Target, a single-stranded DNA-binding protein from a Bacteroidota bacterium: MRGVNKVILMGNVGSDPEIQTLEGGIKLAKFRLATTEGIKDKNGNRITEWHNIVAWRFLGEFCLKYVHKGDLVFIEGRLRTHSWNDANNNKHYKTEVIADTVNIHSKKESPRNNSETSITASVEAPVEPGSSDQSDDLPF

Starting design, an 88-residue minibinder: DEEEEDEEEEYLSREEAQRRYRRAVRRDRYIDYYDPNNPEALRMLRRLLREVRRLLRVFRRNPDLFPRFDRIQLAFFVEYLEERIRRR

Modelled complex:
């Protein structure tokens, strides 16, 4: 029997992603995502939920390069809970969202004295005016 | 150019393209994860690269359906897979 495990989030990135390299060279990126509820608490403050996002391999390397603190991102993925015992033999649990999709909807302003000028010139920019360029690029 | 028999039919709805993209991301995640010495890993990676390249063409031909960062992400995916294949 098969169930459904789906998570959909849109929110702001809490800190730049951090990379972790596992055995075998497998890389993953981790960051926290804040979603603010429409419901207010008793003091009139909106409730913010924090989510632990994990992106594996390609998606992780993408996040490391392109996702930064403050960005508004859309995430689709699934929940995964893992557990471990600490030094005192107490069991702990951590639930993470394993991302299948990360879409950047807006970037937080950042000082870009460098040319990563979104124009990743090294990117495929078939810069030359090929004819397929109508839109396959950022303003690059 | 305009010459590719699949291309005169290279129509994918937005939902189907997104579904294939999510599948590609998951396949990348799991190729050789459970068996680092999987003898089929290179074949699987090359097949995946072909699929992602095809998706990139779809995204580029339909920019009104696929935002700029989605196209950048897919281009990055191609480069990532090319490198991953080279390192094996």
């Amino acid at each position: 029997m098969r169930g459904v495990n789906k998570v959909i989030l849109m929110g702001n990135v809490g800190s730049d992603p951090e990379i972790q390299t596992l055995e075998g060279g497998i890389k993953l990126a981790k960051f926290r995502l804040a979603t603010t509820e429409g419901i207010k608490d008793k003091n009139g403050n909106r409730i913010t939920e924090w989510h632990n996002i994990v992106a594996w391999r390609f998606l992780g390397e993408f996040c490391l390069k392109y996702v930064h603190k403050g960005d508004l991102v859309f995430i689709e993925g699934r929940l995964r809970t893992h557990s471990w015992n600490d030094a005192n033999n107490n069991k702990h649990y951590k639930t993470e969202v394993i991302a299948d999709t990360v879409n950047i909807h807006s970037k937080k302003e950042s000082p870009r004295n460098n040319s990563e000028t979104s124009i990743t010139a090294s990117v495929e920019a078939p810069v030359e005016p090929g004819s397929s360029d109508q839109s396959d690029d950022l303003p690059f | 150019d305009e010459e590719e028999e699949d291309e005169e039919e290279e129509y994918l709805s937005r939902e189907e393209a997104q579904r294939r993209y999510r599948r590609a991301v998951r396949r990348d995640r799991y190729i050789d994860y459970y068996d680092p010495n999987n003898p089929e890993a290179l074949r699987m990676l090359r097949r995946l690269l072909r699929e992602v390249r095809r998706l990139l063409r779809v995204f580029r031909r339909n920019p009104d359906l696929f935002p700029r960062f989605d196209r950048i992400q897919l281009a990055f995916f191609v480069e990532y897979l090319e490198e991953r294949i080279r390192r094996r």

The site combines a target helix carrying Phe58, Leu59, Phe62 and Tyr66, a loop carrying Arg57, and strands carrying Trp56, Glu76 and Ala99 through Ile104. The binder meets it with helix 2, the following loop and helix 4. All structures and binding outcomes here are predicted from modeled complexes, not measured. Every mutation is in the binder, and the starting design is the first running best.

## Variant 1

Could you tell me whether Arg29→Gly/Ile31→Ala/Gln73→Met improves predicted affinity? No, it drops sharply.

Originally, binder Arg29 lies against target Trp56, hydrogen-bonds to the Ala99 backbone and pairs with Asp100. The binder's Ile31 backbone bonds to target Arg57, and its Gln73 to the target's Val102 backbone. Glycine and methionine cannot supply those side-chain bonds, but the variant has no reliable placement, and no single mutation can be blamed.

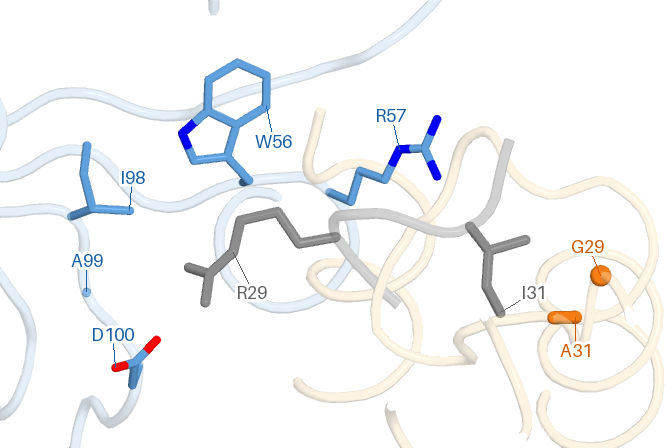
Arg29→Gly/Ile31→Ala laid onto the earlier pose near target Trp56, Arg57 and Asp100, with old side chains gray, new ones orange and target residues blue. Each close-up shows one of several predicted models, with close polar atoms joined by dashes; only those that persist from model to model count as bonds in the text.

## Variant 2

Is Arg22→Glu/Arg68→Tyr/Arg71→Met expected to hold the target more tightly? Seemingly not; its grip loosens greatly.

Binder Arg22 forms a salt bridge with target Glu76, despite lying near the target's positive Lys6. The other two arginines have no lasting contacts. Reversing the charge at position 22 could turn attraction into repulsion, though the variant yields no trustworthy pose to confirm it.

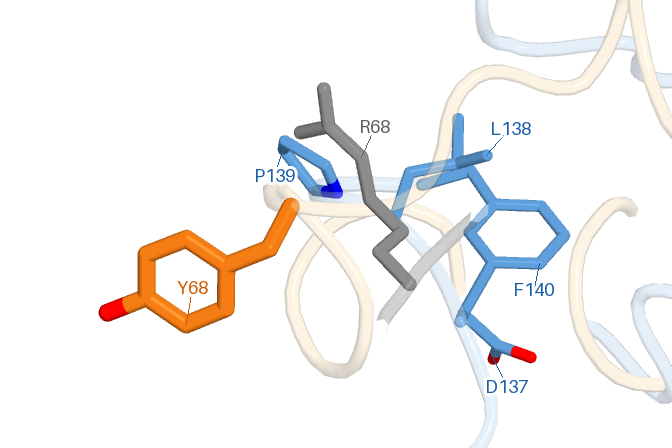
Arg68→Tyr laid onto the earlier pose near target Asp137, Leu138, Pro139 and Phe140.

## Variant 3

Is Gln73→Val predicted to strengthen or weaken binding? It is predicted to weaken it greatly.

Binder Gln73 rests against target Phe58 and Phe62 while hydrogen-bonding to the Val102 backbone. Valine is shorter, lacks the amide and suits helices less well. This mutation alone leaves the binder without a dependable pose, suggesting that glutamine's reach and polar tip matter.

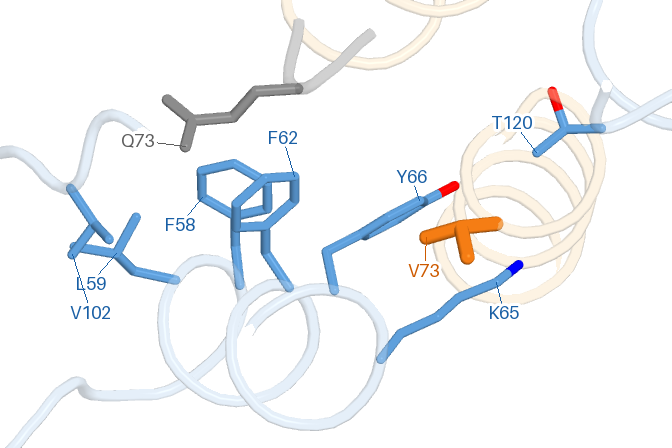
Gln73→Val laid onto the earlier pose near target Phe58, Phe62 and Val102.

## Variant 4

Would you classify Tyr21→Phe/Asp28→Leu/Arg84→Ala as affinity-enhancing, affinity-reducing or neutral? The prediction is strongly affinity-reducing.

Binder Asp28 hydrogen-bonds with target Arg57 and the Phe58 backbone, whereas leucine merely leans on Phe58. Binder positions 21 and 84 lose touch with target Phe58 and Arg57, respectively, and the pose shifts, parting binder Val25 from target Leu59. The missing hydrogen bonds plausibly contribute, but their effect is not isolated.

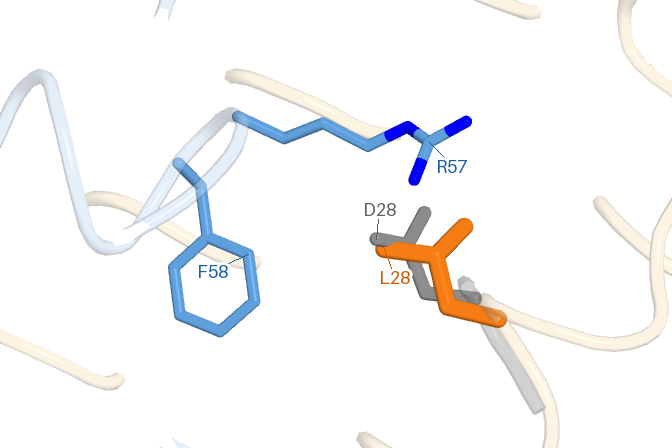
Asp28→Leu near target Arg57 and Phe58, with the old binder laid onto the new pose.

## Variant 5

Should I expect Asp70→His/Gln73→Phe/Phe76→Leu to leave binding intact or change it? Expect a large change for the worse.

Binder Asp70 hydrogen-bonds to target Asn103, and binder Phe76 spreads across target Phe58, Glu61, Phe62 and Tyr66. The variant alters both and swaps the amide at position 73 for a bulky ring. It cannot be placed with confidence, and any of these changes might be responsible.

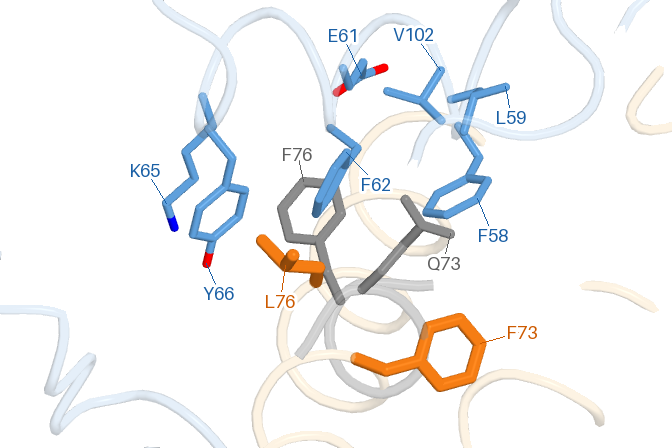
Gln73→Phe/Phe76→Leu laid onto the earlier pose near target Phe58, Phe62, Tyr66 and Val102.

## Variant 6

Does Val25→Thr make the binder stickier? No, it is predicted to be about equally sticky, and is not kept.

Binder Val25 nestles against target Phe58 and Leu59. Threonine, similar in shape but more polar, only grazes them and target Asp100. The binder also adopts a different pose, so the tie does not show that threonine suits the original arrangement.

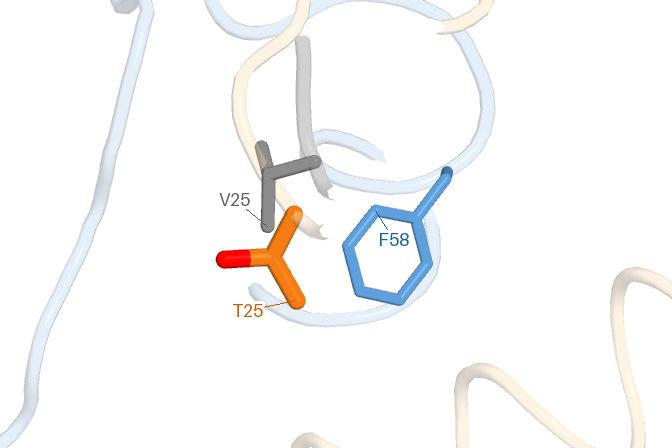
Val25→Thr near target Phe58, with the old binder laid onto the new pose.

## Variant 7

Can you say whether Phe77→His improves affinity? No, predicted affinity is steady, and the starting design remains the running best.

Both rings contact target Phe58, which may explain the tolerance. The pose shifts, costing binder Asp28 its bond to the target's Phe58 backbone but separating binder Arg26 from the like-charged target Arg78. These effects may offset each other.

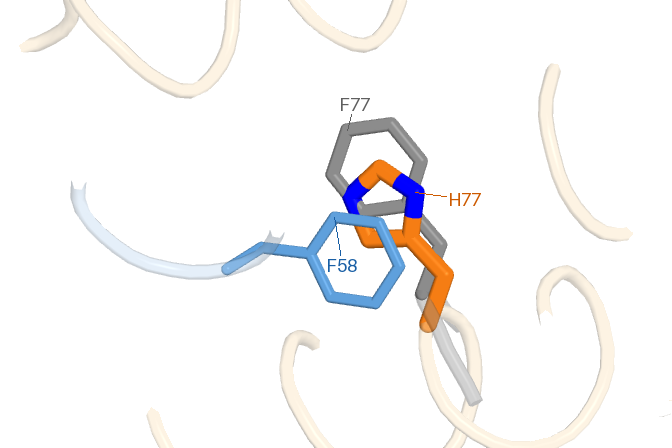
Phe77→His beside target Phe58.

## Variant 8

Does Tyr30→Gly/Ile72→Leu/Phe76→Met hold on more tightly? Seemingly not; its modeled grip is far looser.

Binder Ile72 and Phe76 both touch target Tyr66, while binder Tyr30 has no steady partner. No convincing pose emerges after mutation. Methionine may cover the aromatic patch less well than a ring, and glycine may destabilize helix 2, but the effects cannot be separated.

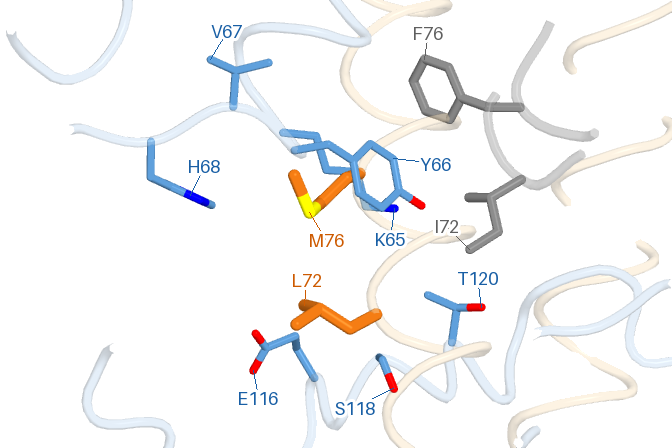
Ile72→Leu/Phe76→Met laid onto the earlier pose near target Lys65 and Tyr66.

## Variant 9

Is Arg60→Gly predicted to strengthen or weaken binding? It is predicted to strengthen it, and becomes the running best.

Binder position 60 lies in helix 3, where neither residue makes sustained contact with the target. The pose shifts, but the contacts do not explain the gain.

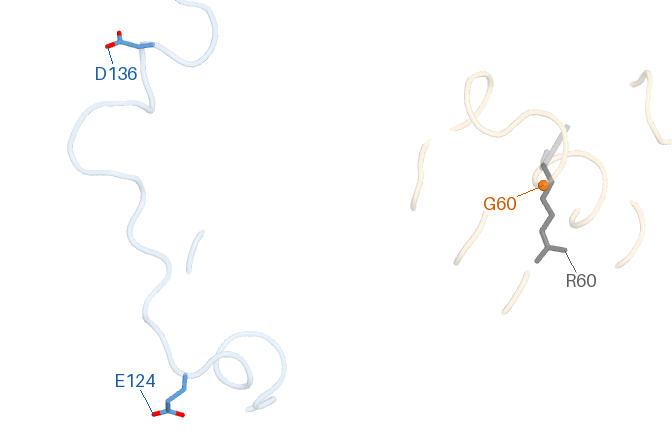
Arg60→Gly with target Glu124 and Asp136.

## Variant 10

Is Phe69→Ala affinity-enhancing, affinity-reducing or neutral? It is computed to be neutral against the new running best, and is not kept.

Binder Phe69, in helix 4, rests on target Ile104. Alanine gives up that contact at no evident cost, so this hydrophobic pairing seems dispensable.

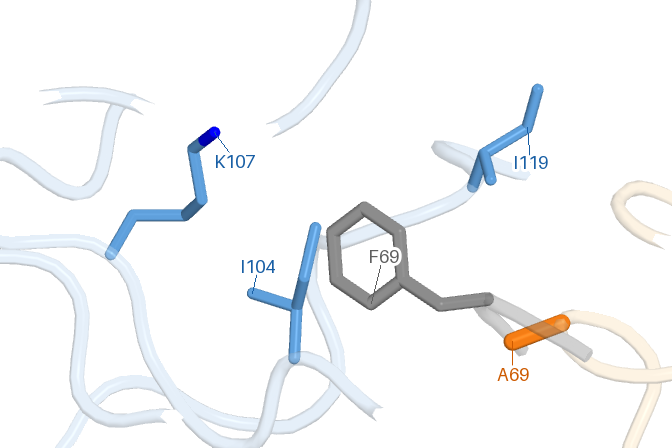
Phe69→Ala near target Ile104, Lys107 and Ile119.

## Variant 11

Should I expect Asp28→Trp to preserve binding or change it? The predicted change is for the worse.

Tryptophan lies against target Arg57 and Phe58 without aspartate's hydrogen bonds. The binder shifts and gains some contacts, including its Tyr21 with target Thr101. However, its Val25 leaves target Phe58 and Leu59, and its Arg29 leaves target Trp56. A small hydrogen-bond acceptor apparently fits here better than hydrophobic bulk, consistent with variant 4.

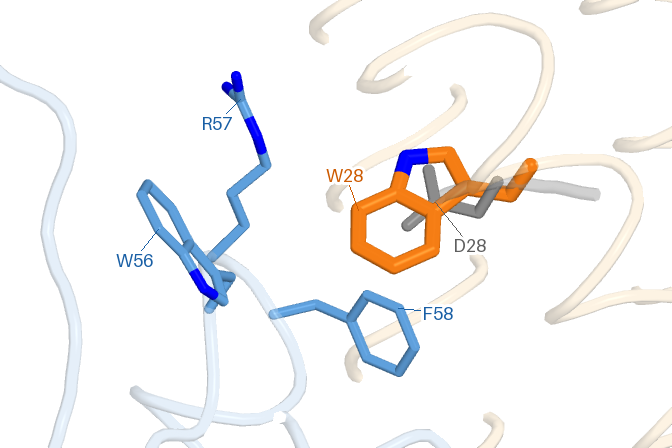
Asp28→Trp near target Trp56, Arg57 and Phe58, with the old binder laid onto the new pose.

## Variant 12

Does Phe69→Met/Phe76→His/Phe77→Gln make the binder stickier? No, it is predicted to be much less sticky.

Binder position 69 moves from target Ile104 to Phe62 and Tyr66. Binder His76 keeps target Phe58, Glu61 and Phe62 but loses Lys65 and Tyr66, while binder Gln77 still touches target Phe58. In the shifted pose, that target residue loses its hydrogen bond with binder Asp28 and its packing with binder Gln73. Replacing three phenylalanines together probably spoils helix 4's match to an aromatic surface.

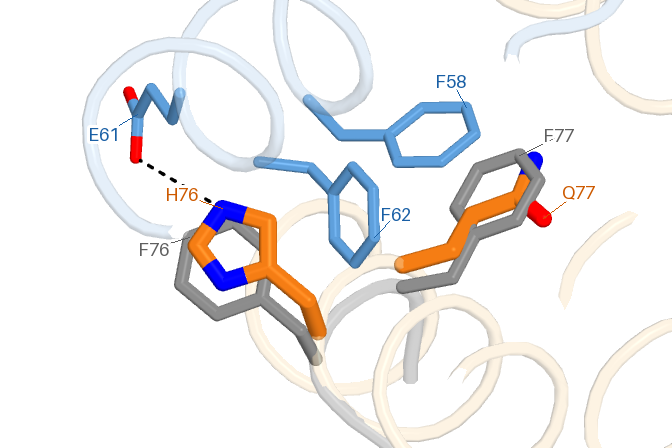
Phe76→His/Phe77→Gln near target Phe58, Glu61 and Phe62, with the old binder laid onto the new pose.

## Variant 13

Could you tell me whether Glu82→Arg improves affinity? Yes, predicted affinity improves, and Arg82 joins Gly60 in the running best.

Neither side chain at this helix 4 position steadily touches the target. Overall charge or interactions within the binder might matter, but the contacts offer no explanation.

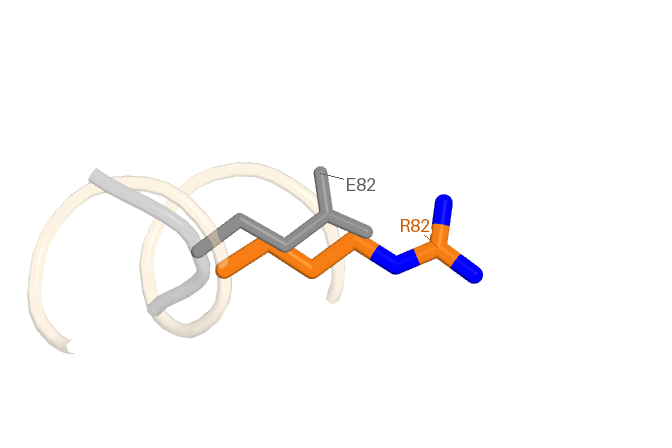
Glu82→Arg, with no target residue close enough to draw.

## Variant 14

Does Glu7→Ala/Tyr21→Leu/Gly60→Arg grip the target more tightly? Seemingly yes; predicted binding improves, and all three mutations carry forward.

Binder positions 7 and 60 have no persistent target contacts before or after. Leucine at position 21 gives up tyrosine's contact with target Phe58, while neighboring binder Arg22 gains packing against target Glu76. That may help, but no mutation can take sole credit. The return of Arg60 shows that glycine is not required there.

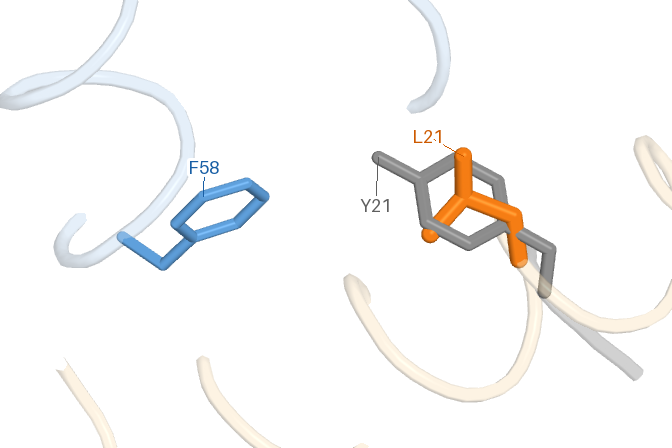
Tyr21→Leu near target Phe58.

## Variant 15

Is Tyr30→Asp/Gln73→Tyr/Tyr80→Gln predicted to strengthen or weaken binding? It is predicted to weaken it severely.

In the running best, binder Tyr30 only brushes target Arg80, but binder Tyr80 covers target Arg57, Phe58 and Glu61 and bonds to the Phe58 backbone. The variant has no credible pose. Losing that ring may hurt, and so may replacing binder Gln73, as variant 3 suggests.

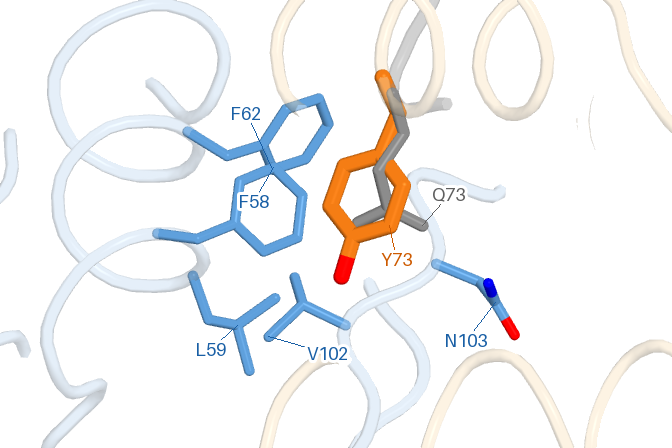
Gln73→Tyr laid onto the earlier pose near target Phe58, Phe62 and Val102.

## Variant 16

On the current running best, is Phe69→Ala affinity-enhancing, affinity-reducing or neutral? The prediction is again neutral, and Phe69 stays.

Alanine just skims target Ile104 where phenylalanine sits against it, reinforcing the inference that this ring adds little.

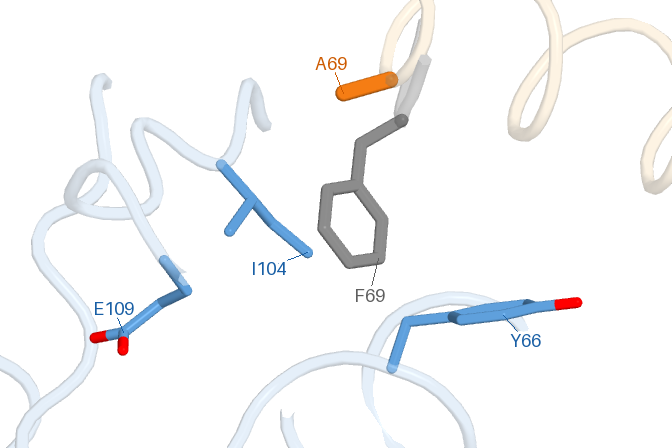
Phe69→Ala near target Tyr66, Ile104 and Glu109.

## The resulting design

The overall best is variant 14, which carries Glu7→Ala/Tyr21→Leu/Glu82→Arg relative to the start. It is predicted to bind far better than the starting design, with a confidently modeled interface.

Its sequence: DEEEEDAEEEYLSREEAQRRLRRAVRRDRYIDYYDPNNPEALRMLRRLLREVRRLLRVFRRNPDLFPRFDRIQLAFFVEYLRERIRRR

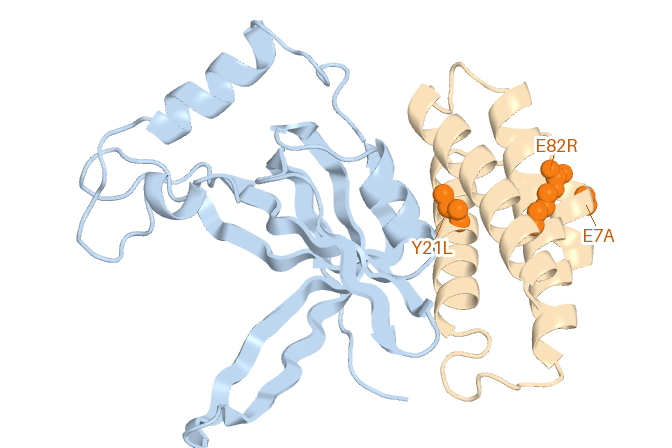
The whole final complex, with the target pale blue, the binder pale orange and side chains that differ from the start as orange spheres.

The predictions favor a binder that surrounds target Phe58 with nonpolar contacts while hydrogen-bonding to exposed target backbone. Single mutations give the clearest support to binder Gln73, a long amide reaching target Val102, and binder Asp28, a small acceptor beside target Phe58. Combined mutations suggest, less directly, keeping binder Arg22 and Arg29 opposite target Glu76 and Asp100, and aromatic rings at binder positions 76 and 80.

The models tolerate binder Ala69, His77 and, in a different pose, Thr25. They disfavor hydrophobic replacements at positions 28 and 73, and removing several of helix 4's rings at once. All the predicted gains come from mutations whose new side chains have no steady target contact, which favors preserving the central contacts and varying the positions around them.